Target, a Tll0287-like domain-containing protein from Bdellovibrionales: MKYIFLLFIVAASSKLYAENKSPAFIKGKKIASELQMVLGKNLLAAIQSKGTVGAIAFCNERAYPITNATAKKEVVFLKRATDKPRNPKNLADQSEAAVISKYKRQLERNISLNPILKEVDEGFEFYSPILTNAMCLQCHGSPKKEISDGVLAKLQTLYPKDQAMGYSINQLRGVFSVRWKKKSSVD

Starting nanobody: QVQLQESGGGSVQAGGSLKLSCAASGRDFELYAMGWFRQAPGQDREFVATIDFLGNTYYADSVKGRFTISRDNAKNTGYLQMNSLKPEDTAVYYCAAWGIFQSPYSLELAYWGQGTQVTVSS

Predicted structure:
């Protein structure tokens, strides 16, 4: 009884761990993590030096160039994609929107979200969820509640078509979307 | 990528104090929120406390006023000061870290330590 139970626990853990070690999955996860780190470092610096209003200016001026620099360095397509864009350039395409919808259904059912790797004819698509935490609500929460009047004024100026307010914690904001060609030769 | 190691667990009598440490290996620890979770035998892992990369803190009602979360970014270390310990605080305590685009509810995307045992005897 005890030995059978221990074997189930060990086997289940090993099997789950092994499934997340494919080279393509590791690559996608690494690239998404790198973008998150670079964006986070710059966002933190903007908040610390210029407050939340400065963070809006950072997103408007720097987020897209930083994303593109990471994409060029890694030789991939790289995007922060959403169904409710603040920057219109982040609007999800059809495949990204389908993943976003899947993640939202999983959240509604209290299912843990995991990155998704898809192998397609042209190569790989990797998706990783972007979730709201309490800090995100300073820019994405409710107007005049979590979002100050100063931030609202800046948002109206820089993002006149903004769709990214009204979030609560632990909601799906979007996905990191990474795409690259399958290796058929040494790169 | 960050690896986490808890320390400072042990046995203590009710009313006593312990201080847990969570050492992070890797760079850019300041870009992560961190938290403490605990799991008693036969129970689900439960939230204890979080501190974000701006220093904002949040506590479970069961520990509010008794526990204090803090961090030292220069040492890549987070802390949980536990005062006025009760037998129901007995559990394995885990530290966790997640990026600004993540949430502790995304357990597969968070980084976890191995856990440290805290035992509070009456």
């Amino acid at each position: 009884m005890k030995y059978i139970f221990l074997l189930f626990i060990v086997a289940a853990s090993s099997k789950l761990y092994a499934e997340n070690k494919s080279p393509a999955f590791i690559k996608g996860k690494k690239i998404a993590s790198e973008l998150q780190m670079v964006l986070g470092k710059n966002l933190l610096a903007a908040i610390q030096s210029k407050g939340t209003v400065g963070a809006i200016a950072f997103c408007n001026e720097r987020a897209y160039p930083i994303t593109n620099a990471t994409a060029k360095k890694e030789v991939v397509f790289l995007k922060r994609a959403t169904d409710k864009p603040r920057n219109p350039k982040n609007l999800a395409d059809q495949s990204e929107a389908a993943v976003i919808s899947k993640y939202k259904r999983q959240l509604e059912r209290n299912i843990s979200l995991n990155p998704i790797l898809k192998e397609v004819d042209e190569g790989f698509e990797f998706y990783s969820p972007i979730l709201t935490n309490a800090m995100c609500l300073q820019c994405h929460g409710s107007p005049k509640k979590e979002i100050s009047d100063g931030v609202l004024a800046k948002l109206q100026t820089l993002y006149p078509k903004d769709q990214a307010m009204g979030y609560s914690i632990n909601q799906l904001r979007g996905v990191f979307s990474v795409r690259w060609k399958k290796k058929s030769s040494v790169d | 990528q960050v690896q986490l190691q808890e320390s400072g667990g042990g046995s203590v009598q009710a009313g006593g104090s312990l201080k847990l440490s969570c050492a992070a290996s890797g760079r850019d620890f300041e870009l992560y929120a961190m938290g403490w979770f605990r799991q008693a035998p036969g129970q689900d892992r439960e939230f204890v406390a979080t501190i974000d990369f701006l220093g904002n803190t949040y506590y479970a009602d069961s520990v509010k006023g008794r526990f204090t979360i803090s961090r030292d970014n220069a040492k890549n270390t987070g802390y949980l000061q536990m005062n006025s310990l009760k037998p129901e605080d007995t559990a394995v305590y885990y530290c966790a870290a997640w990026g600004i685009f993540q949430s502790p509810y995304s357990l597969e995307l968070a980084y976890w330590g191995q856990g440290t045992q805290v035992t509070v005897s009456s």

The site combines a helical face of the target (Q36 to Q48), a strand (P129 to L131), and nearby residues including N133, M135, N170 and F176. The nanobody reaches it with all three CDRs, and its numbering is sequential along the chain shown. All structures and binding outcomes here come from prediction, with nothing measured.

Trial 1 is L107R in the binder's CDR3, and it is expected to enhance affinity. Neither side chain holds a steady contact with the target, although binder L54 gains packing against target Q48. Arginine may suit an exposed position better than leucine, but the contacts don't explain the gain. The edit enters the working design.

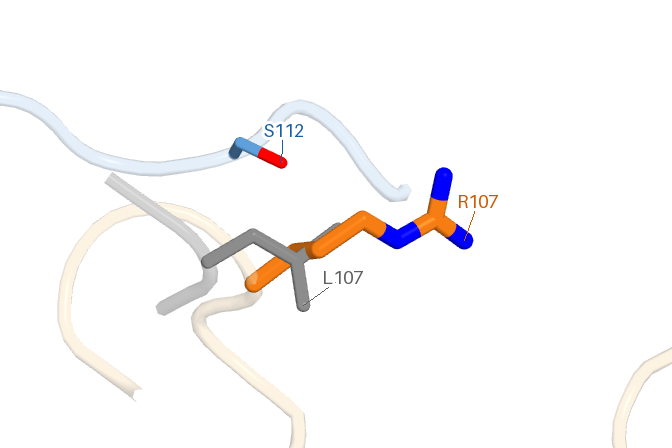
L107R near target S112, with the old side chain gray, the new one orange and target residues blue. In every panel, a dashed line is a polar contact in that particular model; the discussion ignores those that don't recur across predictions.

With D28T+Y105P in trial 2, computed binding goes down. D28 in CDR1 lies against target M37, and Y105 in CDR3 against target I169 and N170, but neither replacement keeps a steady contact. The pose shifts, and binder L54 leaves target I47 and Q48. Lost packing or proline's backbone constraint could be responsible. The pair is dropped.

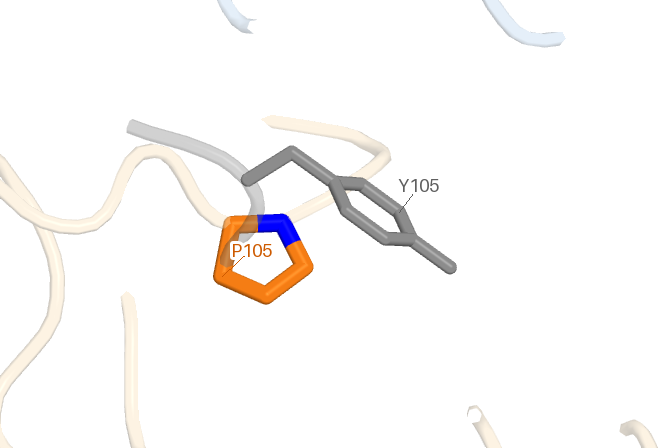
Y105P, with the old binder laid onto the new pose and no target residue close enough to draw.

Trial 3, Y58M+I100V+S103T, is predicted to bind better. Position 58 in CDR2 has no steady contact either way. In CDR3, V100 gives up target L43 and M135 but keeps G40, L44 and a backbone hydrogen bond to N133. T103 retains serine's contacts with target L131 and N170, including the hydrogen bond to N170, and adds T132 and N133. Threonine's extra methyl plausibly improves the fit, though no edit is isolated. All three carry forward.

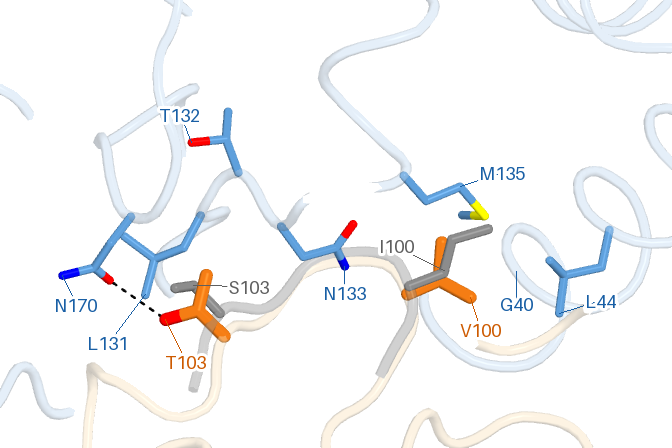
I100V+S103T with target G40, L44, L131, N133 and N170 among the residues drawn.

A33I, in trial 4, is expected to reduce affinity. This CDR1 alanine has no steady contact, whereas isoleucine reaches target N133. However, the pose shifts, pulling binder V100 off target L44 and binder L54 off target Q48. The added bulk probably disturbs the fit, so alanine stays.

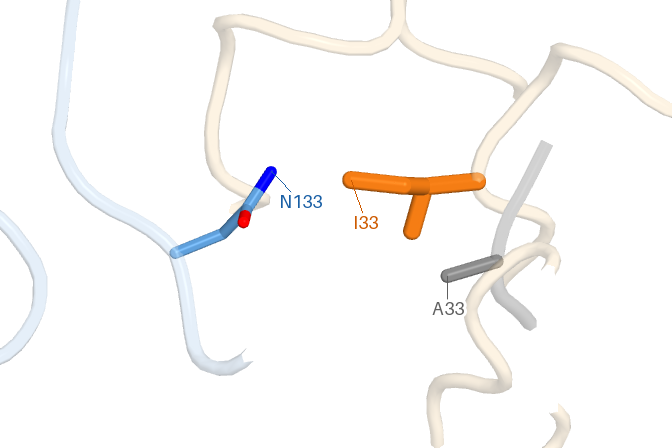
A33I beside target N133.

Computed binding falls with T103A in trial 5. Threonine nestles against target L131, T132, N133 and N170 and hydrogen bonds to N170, while alanine only grazes L131, and the pose moves. This single edit suggests that threonine's hydroxyl, its packing or both matter, and T103 is retained.

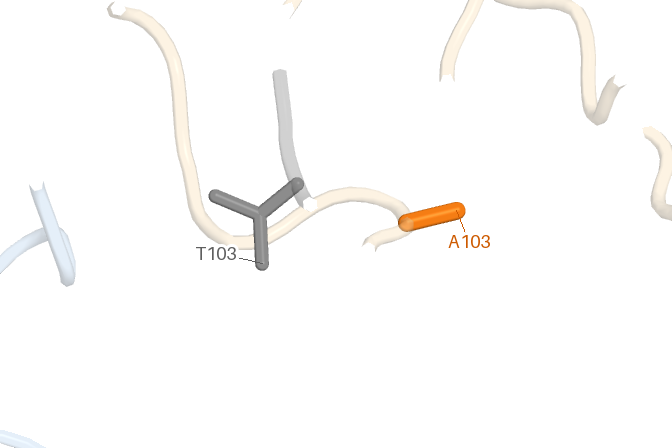
T103A, with the old binder laid onto the new pose and no target residue near enough to show.

Trial 6 combines D28M+L54K+R107W and is predicted to bind far worse. In the working design, D28 touches target M37, L54 in CDR2 covers target I47 and Q48, and R107 brushes target S112. The variant cannot be placed reliably, so its contacts are unknown. A charge beside hydrophobic I47 is one possible cause, but the edits can't be separated, and none is kept.

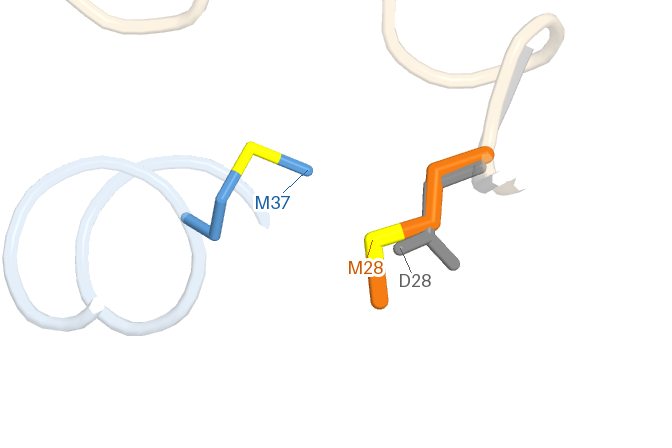
D28M near target M37, with the variant laid onto the earlier design's pose.

For F53M+E108D in trial 7, computed binding is about the same. F53 in CDR2 spans target L44, N133 and M135. Methionine keeps only L44, but binder L54 picks up target L44 and M135, perhaps compensating. In CDR3, E108 rests on target S112, while aspartate merely skims K21, K29 and N114. The working design stands.

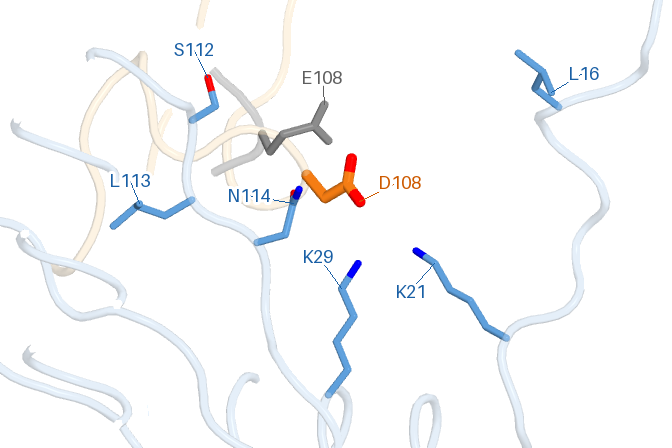
E108D with target K21, K29, S112 and N114 among the residues drawn.

Trial 8, V100S, is expected to reduce affinity sharply. Serine preserves the backbone hydrogen bond to target N133 but loses valine's packing on G40 and L44. The pose shifts, and binder Q102 and T103 lose contacts with target N133. Glycine leaves room on the helix that a nonpolar side chain can fill, and a small polar one apparently cannot substitute. Valine stays.

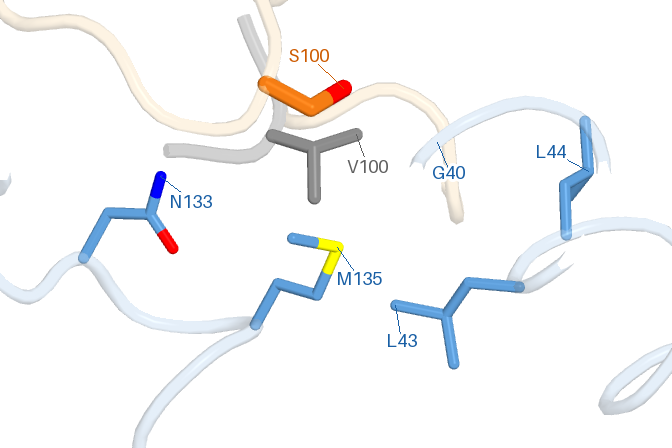
V100S among target G40, L43, L44, N133 and M135.

Y32D+Y105I, trial 9, is predicted to bind worse. Y32 in CDR1 lightly touches target M37, and aspartate has no steady contact. I105 keeps target N170 but trades I169 for L131. In the shifted pose, binder D28 and L31 also leave target M37, so weaker coverage of that methionine may contribute. Both edits are discarded.

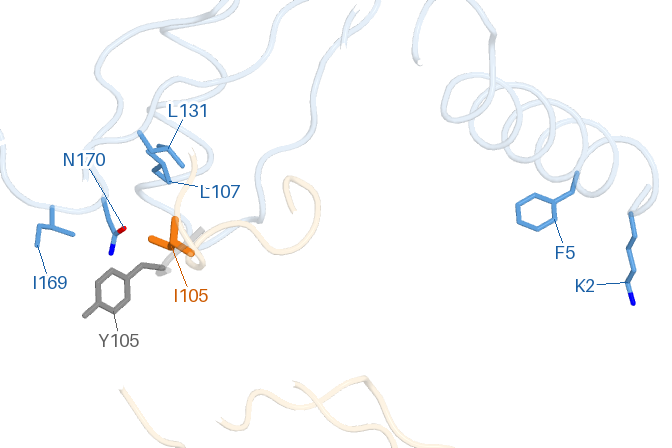
Y105I with target L131, I169 and N170 among the residues drawn.

In trial 10, V100L+T103V lowers computed binding. L100 keeps target G40 and the backbone bond to N133, gains M135 and a backbone bond to Q36, but loses L44. V103 touches target L113 and L131 and loses T132, N133 and N170, and the pose moves. Valine has threonine's shape without its hydroxyl, so the missing hydrogen bond is a plausible cause, though leucine may share the blame. Neither is adopted.

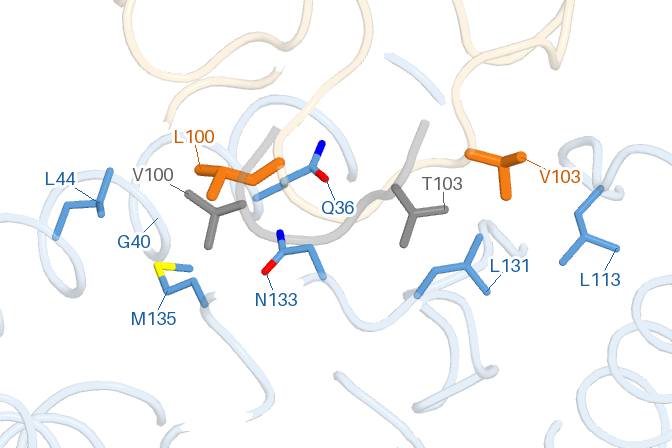
V100L+T103V with target Q36, G40, L44, L113, L131, N133 and M135.

Trial 11 is Y105F, which leaves predicted affinity essentially unchanged. The ring still lies against target N170, although it no longer reaches I169. Tyrosine's hydroxyl therefore looks dispensable, but with no gain, the working design keeps Y105.

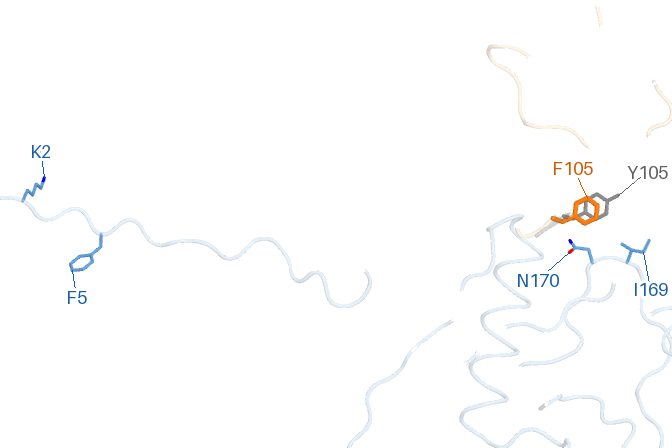
Y105F near target K2, F5, I169 and N170.

L31D+L109F in trial 12 also makes little difference to computed binding. L31 in CDR1 covers target M37 and K41, and aspartate holds no steady contact despite the nearby lysine. In CDR3, position 109 moves from target P129 and L131 to K29, S33 and S128, while binder M58 and Y105 gain contacts. Gains may offset losses, and the pair is left out.

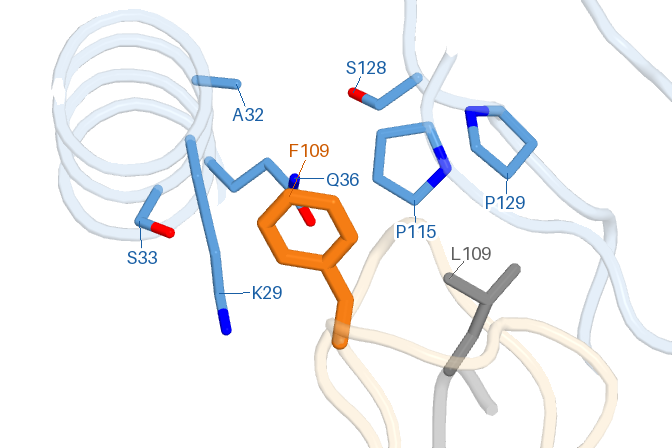
L109F with target K29, S33, S128 and P129 among the residues drawn.

Trial 13, L31G+Y105E, is expected to reduce affinity. Glycine gives up target M37 and K41 and only brushes L44. E105 forms a backbone-to-backbone hydrogen bond with target L113 but abandons I169 and N170, and binder T103 also loses its packing on target N170. The new bond seems a poor exchange for the lost packing, so neither edit is kept.

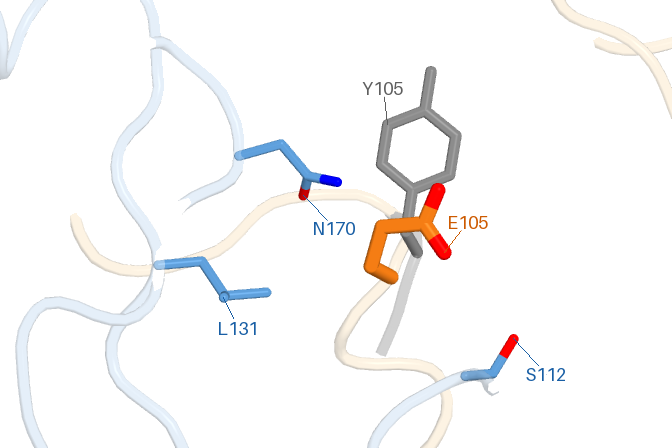
Y105E near target S112, L131 and N170, with the old binder laid onto the new pose.

Y32N+F101L+R107G is predicted to bind worse in trial 14. F101 in CDR3 sits among target Q36, L39, I130 and F176, its backbone hydrogen bonded to that of L131. Leucine retains all of this except L39. N32 loses a light touch on target M37, and G107 swaps one on S112 for a backbone bond with L113. A less well filled pocket could contribute, but so could the other edits. All are dropped.

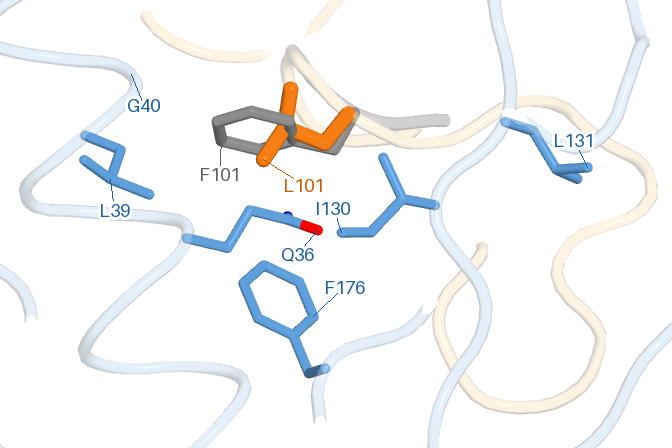
F101L among target Q36, L39, G40, I130, L131 and F176.

Computed binding goes down with S106T in trial 15. This CDR3 serine hydrogen bonds to target N170, whereas threonine lies against L131 without that bond. The methyl probably turns the hydroxyl away, and new backbone bonds from binder Y105 and R107 to target S112 don't make up for the change. Serine remains.

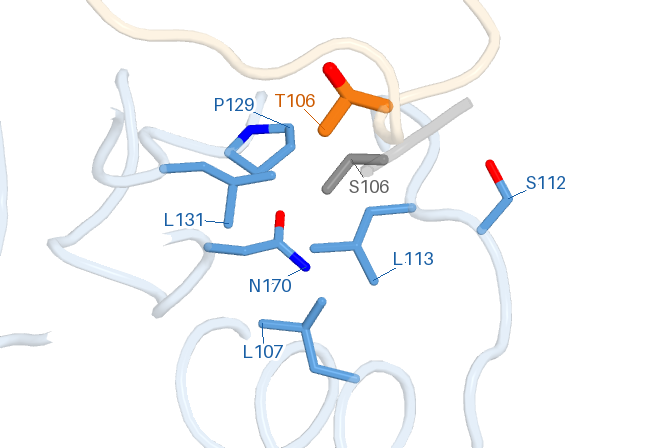
S106T with target S112, L131 and N170 among the residues drawn.

Trial 16, F53W+E108D, is expected to enhance affinity. Tryptophan touches the same target residues as phenylalanine, L44, N133 and M135, while D108 exchanges packing on target S112 for glancing contacts with S112, L113 and N114. This variant differs from trial 7 only at position 53, so tryptophan is favored over methionine, probably because its broad ring covers the patch better. Both edits join the working design.

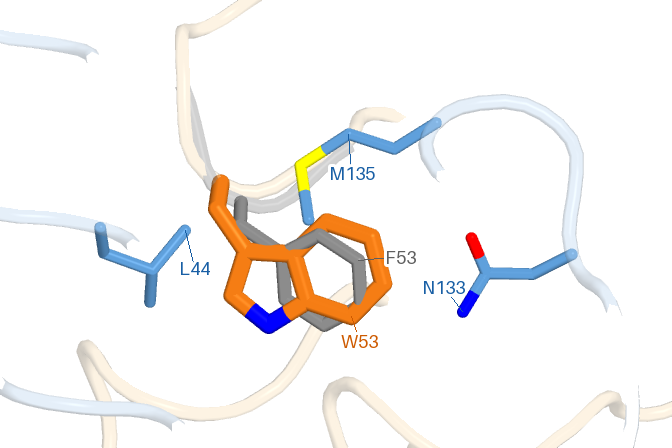
F53W against target L44, N133 and M135.

With W53E+Y111W, trial 17 is predicted to bind worse. Glutamate keeps target L44 but loses N133 and M135, and position 111 in CDR3 has no steady contact before or after. The likelier cause is replacing a large ring with a charge on a mostly nonpolar surface, though it isn't isolated. The pair is rejected.

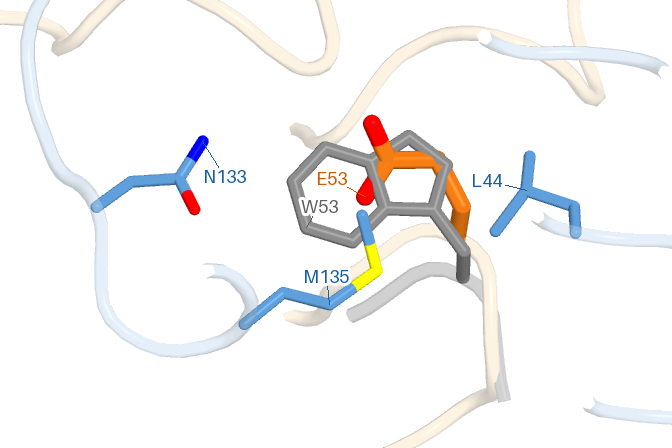
W53E beside target L44, N133 and M135.

In trial 18, L31W+L54I+L109I brings a large drop in computed binding. W31 keeps target K41 but trades M37 for L44. I54 loses target I47 and Q48, and I109 keeps P129 but loses L113 and L131. The pose shifts, and binder Q102 loses its hydrogen bond to the backbone of target P129. Isoleucine branches closer to the backbone than leucine and may fit poorly, though tryptophan's bulk could also matter. None carries forward.

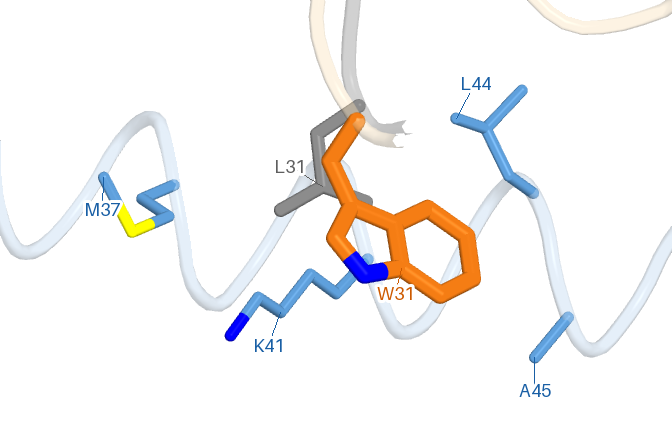
L31W near target M37, K41, L44 and A45.

The best design comes from trial 16 and carries F53W+Y58M+I100V+S103T+L107R+E108D. It is predicted to bind far better than the start, with moderate confidence in the modelled interface.

Final nanobody: QVQLQESGGGSVQAGGSLKLSCAASGRDFELYAMGWFRQAPGQDREFVATIDWLGNTMYADSVKGRFTISRDNAKNTGYLQMNSLKPEDTAVYYCAAWGVFQTPYSRDLAYWGQGTQVTVSS

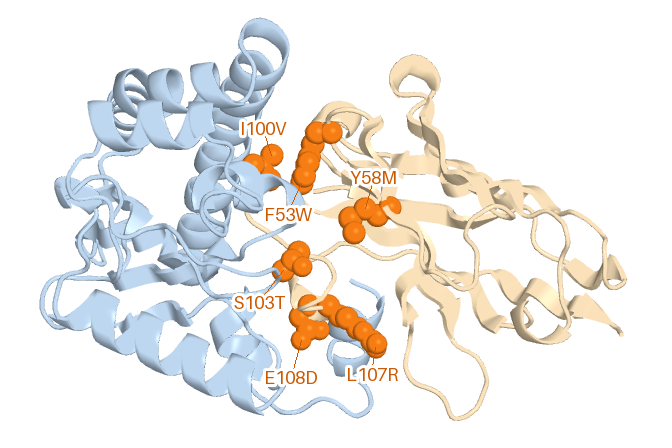
The final complex, with the target pale blue, the binder pale orange and side chains that differ from the start as orange spheres.

For this target, the predictions favor an interface centered on CDR3. Binder position 100 needs a compact nonpolar side chain over target G40 and L44, and F101 fills the pocket beside target L39, I130 and F176, with their backbones bonding to target N133 and L131. Small hydroxyl side chains near target N170 are preferred, threonine at binder 103 and serine at 106, although their hydrogen bonds are not steady in the final model. At 105, either tyrosine or phenylalanine serves.

Around that core, the predictions favor tryptophan at binder 53 over target L44, N133 and M135, leucine at 54 against target I47 and Q48, and arginine over leucine at 107. They argue against serine at 100, alanine at 103 and isoleucine at 33 and, less directly, against charges at 53 and 54. New contacts are no guide by themselves: a salt bridge from binder D28 to target K41 appears repeatedly, always in variants predicted to bind worse.